Scientist: How can a binder cover an exposed hydrophobic patch while satisfying the charged side chains around it? That is the problem at this site on the AP-2 complex subunit mu, and the starting design is a 70-residue, three-helix minibinder.

The target sequence is MIGGVFVYNHKGEVLISRVFRDDIGRNCIDAFRVNVIHARGLVRSPVTNIARTSFFHTKRGNVWIAAVTRQNVNAAMVFEFLFKVVEVMQSYFGKLTEENIKNNFVLIYELLDGMFVYI

The starting binder is DERLRRLYAREDRTAEELARRMRSDPEFARRARRQFAEDEEELLADDPTPEELETFMSFPRRLKRALERQ

Predicted starting complex, target first:
């Protein structure tokens, strides 16, 4: 079960925050920013664990997308979710940029809600 | 060195789960290969140091090995 989805800009500021489970707190947002985004490529594994929380991520241009869970989940399911999110966003507005994310918040939140319903 | 061991164990489990799904679902496999290839392109566009590249390639290597073990 995916607990939350976060989209960050190149500075590690949160652009999109959609939390599905109450076991995901703001510490997760900070942990990803510090340990992955600010690590400047030293932690580029698409999966990492920080404080009993699993972070699955992809980066496109200067935008980071992370799916976060504190549950034991199948990694293929999580990446399937991430791949679909990226594919739909790219299809709708093209490049994943901070500007395009900000101009399409309604679409993105609707996408995340629609995809989460059955996970 | 315990952190590295835990990281690699997590990567290995993730690679095995992905490989199993990729073997059973060709459409998922095509999507996964495309998306991970884009990850590599994004990394290379950032002009990585040798250390950054080695860190990144740990997971692609593990996934390749998991696919070959079938």
């Amino acid at each position: 079960m995916i607990g939350g989805v976060f989209v960050y800009n190149h500075k590690g500021e949160v652009l999109i925050s959609r939390v599905f489970r109450d076991d995901i707190g703001r510490n997760c947002i900070d942990a990803f920013r510090v340990n992955v985004i600010h690590a400047r490529g030293l932690v580029r594994s698409p999966v990492t664990n920080i404080a009993r929380t699993s972070f699955f991520h992809t980066k496109r241009g200067n935008v980071w997308i992370a799916a976060v869970t504190r549950q034991n989940v199948n990694a293929a399911m999580v990446f399937e979710f991430l791949f679909k999110v990226v594919e739909v966003m790219q299809s709708y507005f093209g490049k994943l940029t901070e500007e395009n994310i900000k101009n399409n918040f309604v679409l993105i939140y609707e996408l995340l809600d629609g995809m989460f319903v059955y996970i | 060195d315990e952190r590295l061991r835990r990281l690699y164990a997590r990567e290995d489990r993730t690679a095995e789960e992905l490989a199993r799904r990729m073997r059973s679902d060709p459409e998922f496999a095509r999507r996964a290969r495309r998306q991970f290839a884009e990850d590599e392109e994004e990394l290379l566009a950032d002009d990585p140091t040798p250390e950054e590249l080695e860190t990144f390639m740990s997971f692609p290597r593990r996934l390749k090995r998991a696919l070959e073990r079938q």

Colleague: All the structures and outcomes here are computed predictions, with no experimental check behind them. Each mutant is made from the best design so far and compared with it.

Scientist: Is the Q35W mutant, in helix 2, a stronger binder?

Colleague: Yes, it is predicted to be stronger. Glutamine hydrogen-bonds to target R60 and touches F83. Tryptophan keeps a backbone hydrogen bond to R60 and spreads across target T58, F79, L82, F83 and V86. Its broad ring probably buries the hydrophobic patch more fully. Q35W is carried forward.

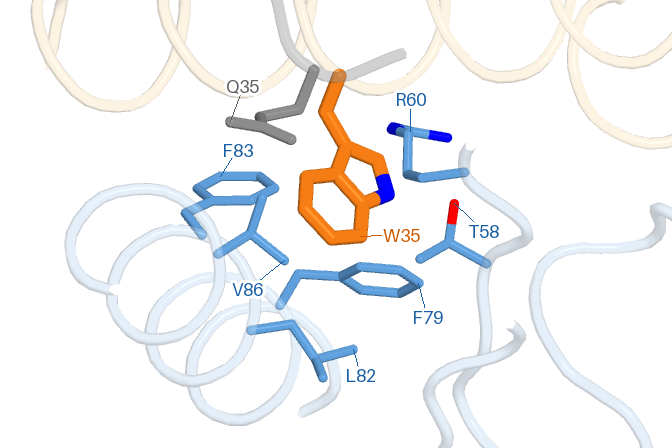
Binder Q35W, with the old side chain gray, the new one orange, and target T58, R60, F79, L82, F83 and V86 blue. Throughout, dashed lines are the polar contacts of just the one model drawn; the description keeps to bonds found in a majority of the models.

Scientist: Are F36V and E42N together, also in helix 2, harmful or helpful?

Colleague: Very harmful, the prediction says. Valine loses phenylalanine's contacts with target P46 and F79. Asparagine trades glutamate's contacts with target R60 and G61 for a hydrogen bond to the K59 backbone. Binder W35 also loses part of its packing. Neither replacement can be blamed alone.

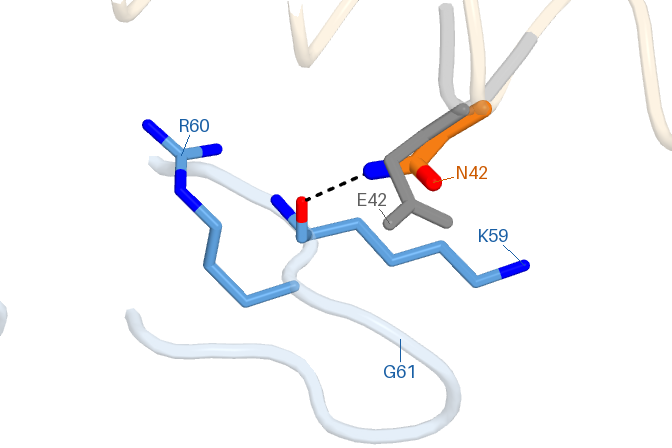
Binder E42N beside target K59, R60 and G61.

Scientist: Would E11Q, in helix 1, likely compromise the hold on the target?

Colleague: Unlikely; the hold is predicted to tighten. Both side chains hydrogen-bond to target S45, so that bond seems to need no charge. Elsewhere, binder L7, T49 and T55 gain contacts with target T48, G41 and the R44 backbone, respectively, suggesting a subtly better seating. E11Q is kept.

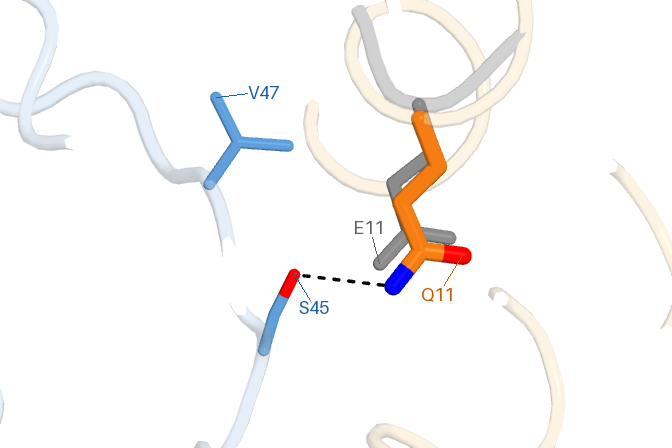
Binder E11Q near target S45 and V47.

Scientist: I need a binder at least as good as the best design so far. Does R10L, in helix 1, clear that bar?

Colleague: Yes, it is predicted to match it. Arginine lies against target V47 and N49 and hydrogen-bonds to S54. Leucine gives up that bond but adds contact with target T48, perhaps an even exchange. The design keeps R10.

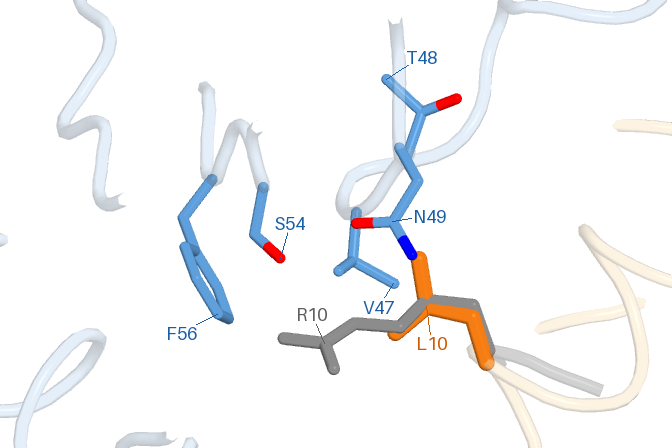
Binder R10L with target V47, T48, N49 and S54.

Scientist: Would the E42G mutant bind better or worse?

Colleague: Worse, by prediction. Glutamate rests on target R60 and hydrogen-bonds to the G61 backbone, whereas glycine only grazes R44. Removing the side chain sacrifices those contacts, and glycine may also loosen helix 2.

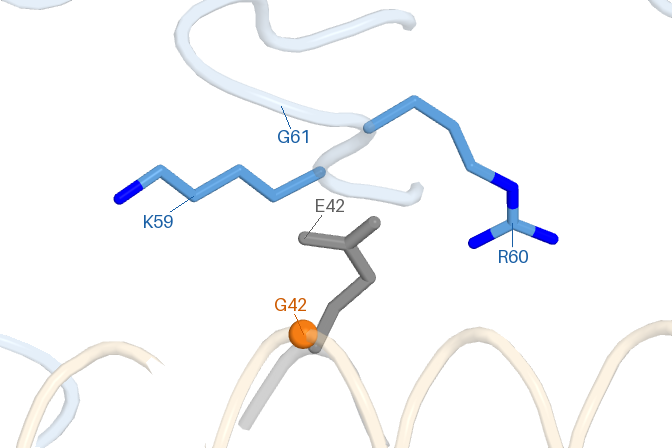
Binder E42G beside target K59, R60 and G61.

Scientist: Does pairing R10L with T14V in helix 1 make a stronger binder?

Colleague: No, it is expected to bind about as well. Leucine again loses the bond to target S54. Valine keeps threonine's contacts with target V47 and A75 and also reaches target F56, but a few contacts elsewhere disappear. The pair is set aside.

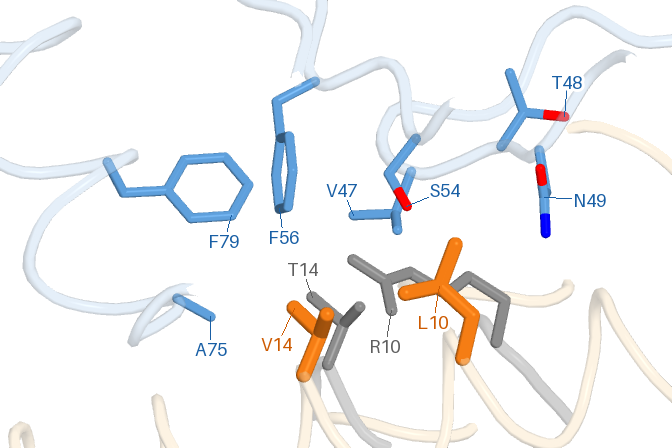
Binder R10L and T14V with target V47, N49, S54, F56 and A75.

Scientist: Is D46E, in helix 2, harmful or helpful?

Colleague: Neither, as modelled. Both acids form salt bridges with target R44 and K59. The longer glutamate also leans on K59, without evident benefit, so the binder keeps D46.

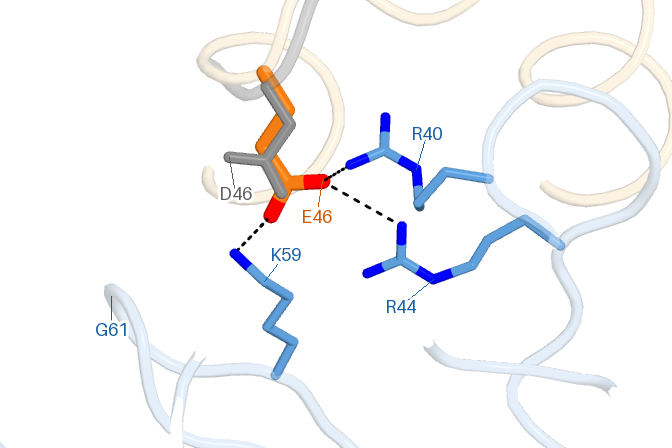
Binder D46E among target R40, R44, K59 and G61.

Scientist: Would E51D, in helix 3, compromise the hold?

Colleague: Unlikely; the predicted hold stays about the same. Glutamate lies against target L42, while the shorter aspartate only brushes G41 and L42. That contact seems to contribute little.

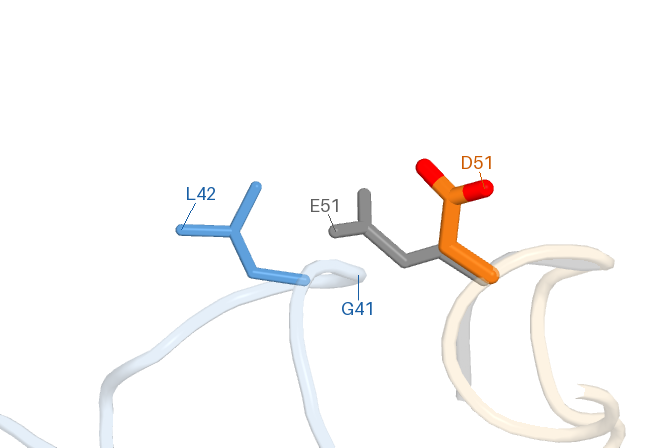
Binder E51D near target G41 and L42.

Scientist: Is the D46Y mutant at least as good as the best design so far?

Colleague: Yes, the prediction puts them level. Tyrosine forfeits the salt bridges to target R44 and K59 and merely skims R40, G41 and R44. Those bridges may be dispensable, since water competes well for exposed charges, or new contacts elsewhere may compensate. D46 stays in the binder.

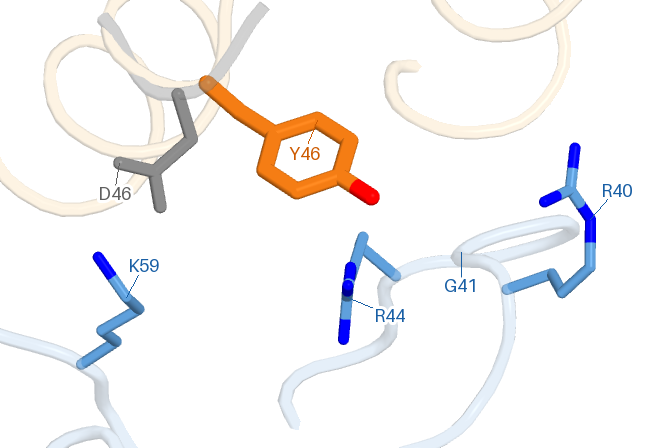
Binder D46Y among target R40, G41, R44 and K59.

Scientist: Would the D39H mutant, in helix 2, bind better or worse?

Colleague: Far worse, according to the prediction. Aspartate hydrogen-bonds to target T58 and forms a salt bridge with R60. The mutant cannot be placed reliably on the target, so its contacts are unknown, but a bulkier, mostly neutral histidine plausibly cannot fill that role.

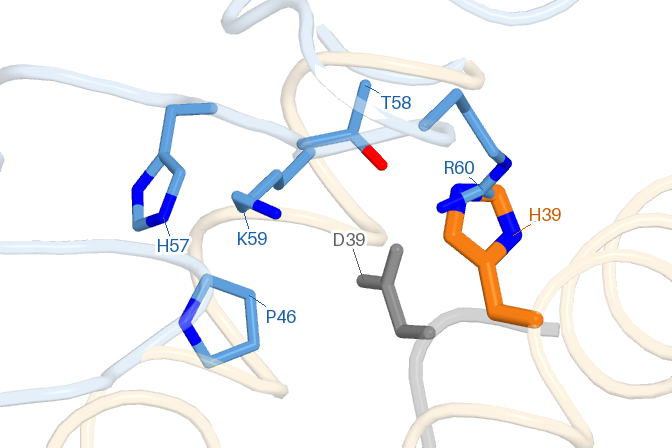
Binder D39H laid onto the earlier design's pose, with target P46, T58, K59 and R60.

Scientist: Is the mutant with A9E in helix 1 and R65E in helix 3 a stronger binder?

Colleague: No, its computed binding is about the same. Neither position makes a lasting contact with the target before or after, which probably explains why the added negative charge matters little.

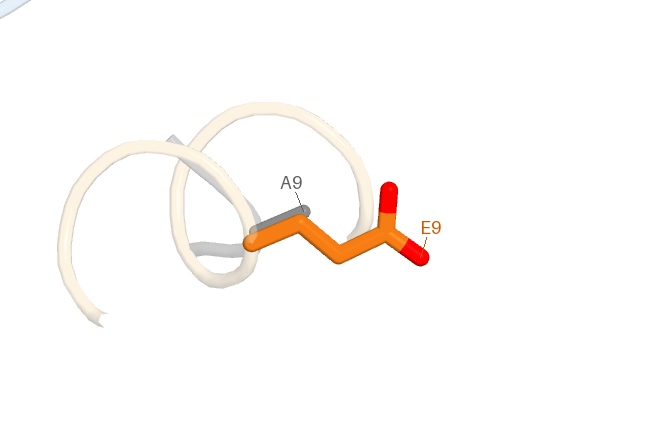
Binder A9E, with no target residue close enough to be drawn.

Scientist: Is E52D, in helix 3, harmful or helpful?

Colleague: Neither, the prediction suggests. Like glutamate, aspartate hydrogen-bonds to the target's G41 backbone and sits against G41 and R44. Either length seems to serve, and the binder retains E52.

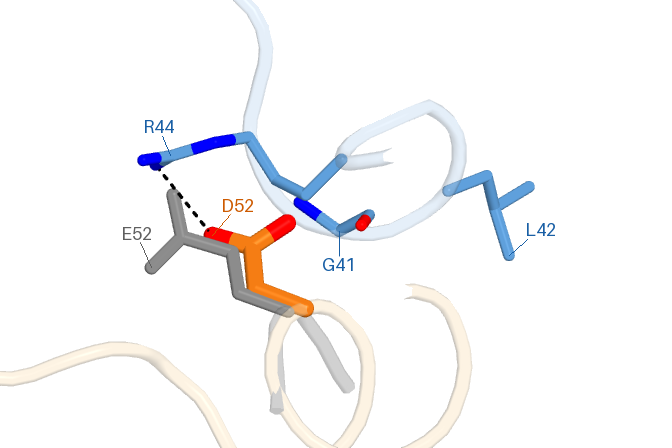
Binder E52D beside target G41, L42 and R44.

Scientist: Would D39L likely compromise the hold?

Colleague: Yes, it is predicted to weaken it severely. Leucine touches target P46 but offers neither the hydrogen bond to T58 nor the salt bridge to R60. Binder W35 and E42 also lose contacts with target R60, so the aspartate may organize that whole polar cluster.

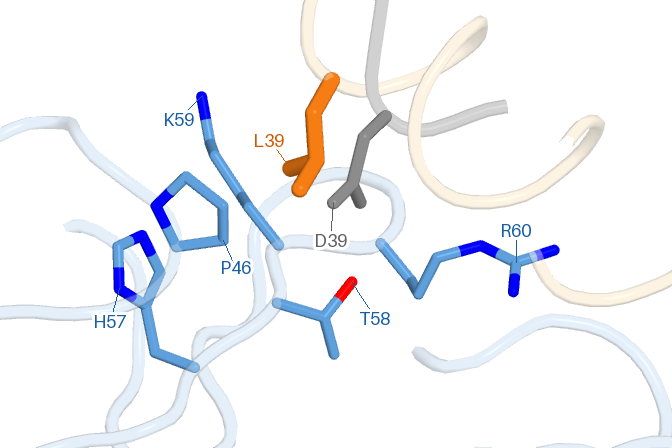
Binder D39L with target P46, T58, K59 and R60.

Scientist: Do L7Q and L18F together, in helix 1, at least match the best design so far?

Colleague: No, the mutant is predicted to fall far short. Binder position 7 swaps packing against target S45 and T48 for a hydrogen bond to the V47 backbone. At binder position 18, phenylalanine keeps leucine's contact with target F79 but loses A76, and binder F36 loses target F79. Crowding is possible, but either replacement could be responsible.

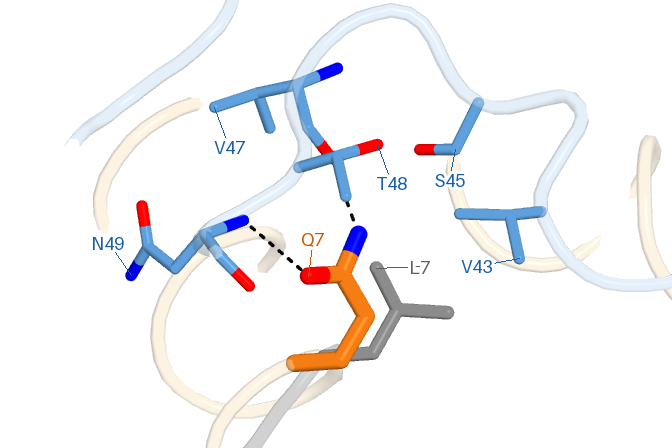
Binder L7Q near target S45, V47 and T48.

Scientist: Would the R10K mutant bind better or worse?

Colleague: Neither; its modelled binding is about the same. Lysine reproduces arginine's packing against target V47 and N49 and its hydrogen bond to S54, as might be expected of another long, basic side chain. It is not adopted.

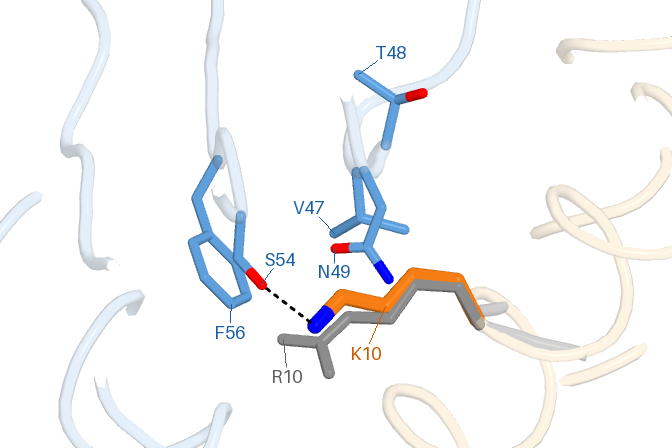
Binder R10K with target V47, N49 and S54.

Scientist: Does R10L combined with P60L, in helix 3, give a stronger binder?

Colleague: Yes, stronger in the prediction, and both are carried forward. Binder L10 lies on target V47, T48 and N49 without the S54 bond, while binder position 60 has no stable target contact either way. Because R10L alone is neutral, the gain appears to need P60L, by itself or in combination. Removing proline may steady helix 3, where binder F59 now reaches target V47. Other contacts are lost, though, so the contacts leave the cause open.

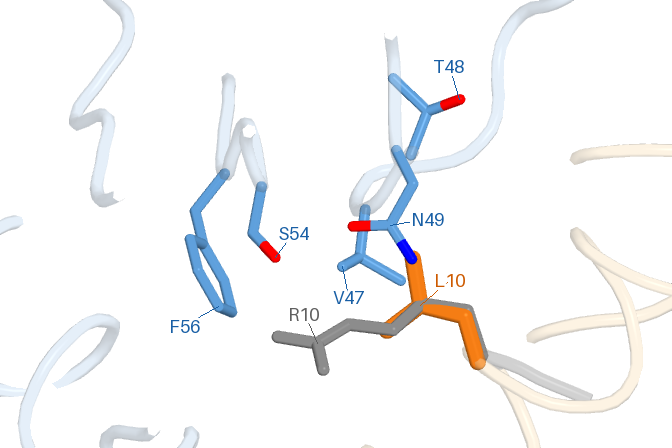
Binder R10L beside target V47, T48, N49 and S54.

Scientist: Is F28D, in helix 2, harmful or helpful?

Colleague: Very harmful, as computed. Phenylalanine covers target A76, E80 and F83, while the mutant has no trustworthy bound arrangement. Aspartate removes the ring and would put a negative charge near target E80, both probably costly.

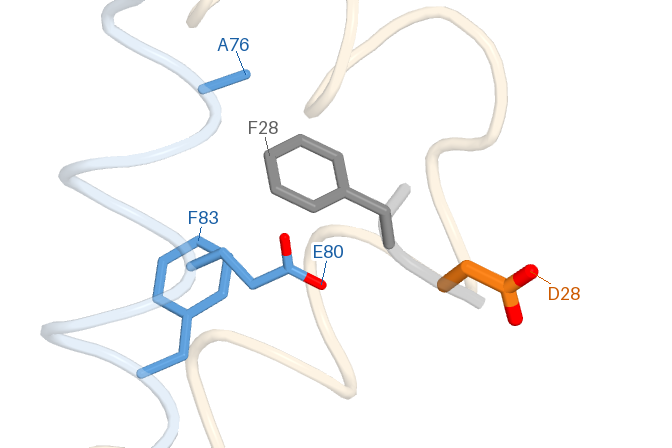
Binder F28D laid onto the earlier design's pose, with target A76, E80 and F83.

Scientist: Does L10N with R21N, both in helix 1, clear the bar set by the best design so far?

Colleague: Yes, it is expected to match it. Binder N10 only grazes target V47, T48 and N49, where leucine packs. Binder N21 keeps arginine's contact with target A76 but loses the salt bridge to E80. The contacts do not explain why these losses cost so little. Neither replacement is kept.

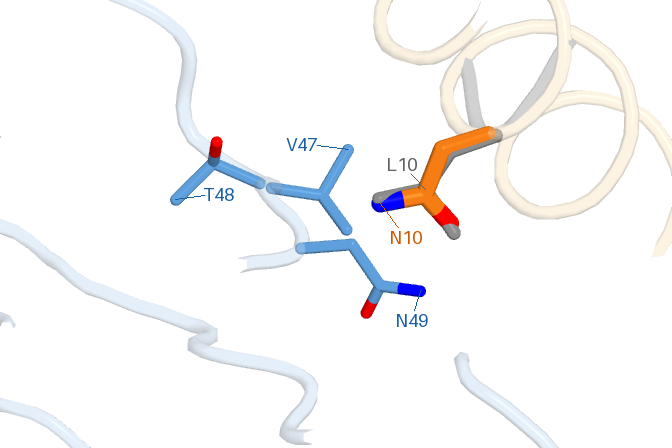
Binder L10N near target V47, T48 and N49.

Scientist: Which design is best overall?

Colleague: The one carrying R10L, E11Q, Q35W and P60L. It is predicted to be far better than the start, with a confidently modelled interface.

Its sequence is DERLRRLYALQDRTAEELARRMRSDPEFARRARRWFAEDEEELLADDPTPEELETFMSFLRRLKRALERQ

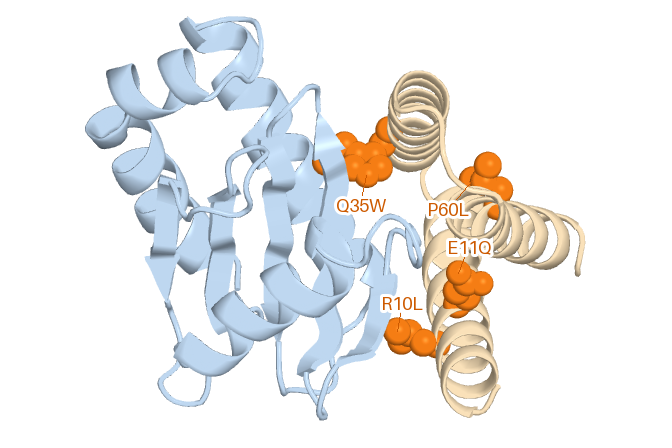
The whole final complex, with the target pale blue, the binder pale orange and side chains that differ from the start as orange spheres.

Scientist: So what does this target want from a binder?

Colleague: The predictions favor large hydrophobic side chains over the target helix bearing A76, F79 and F83. Binder F28 and W35 have the clearest support. Binder L18 and F36 also sit there and look worth preserving, though their evidence comes only from double replacements.

Beside that patch, they favor acids around target R60: above all binder D39, which also bonds to target T58, and then binder E42. They also prefer glutamine to glutamate at binder position 11, facing target S45, and favor leucine at binder position 60, at least alongside L10.

Binder position 10 is tolerant, and positions 46, 51 and 52 accept the replacements tried, so a visible contact need not be an important one. The changes to avoid, on these predictions, are putting an acid in place of the binder's F28 ring, exchanging its D39 for a bulkier, uncharged residue, and stripping the side chain from its E42.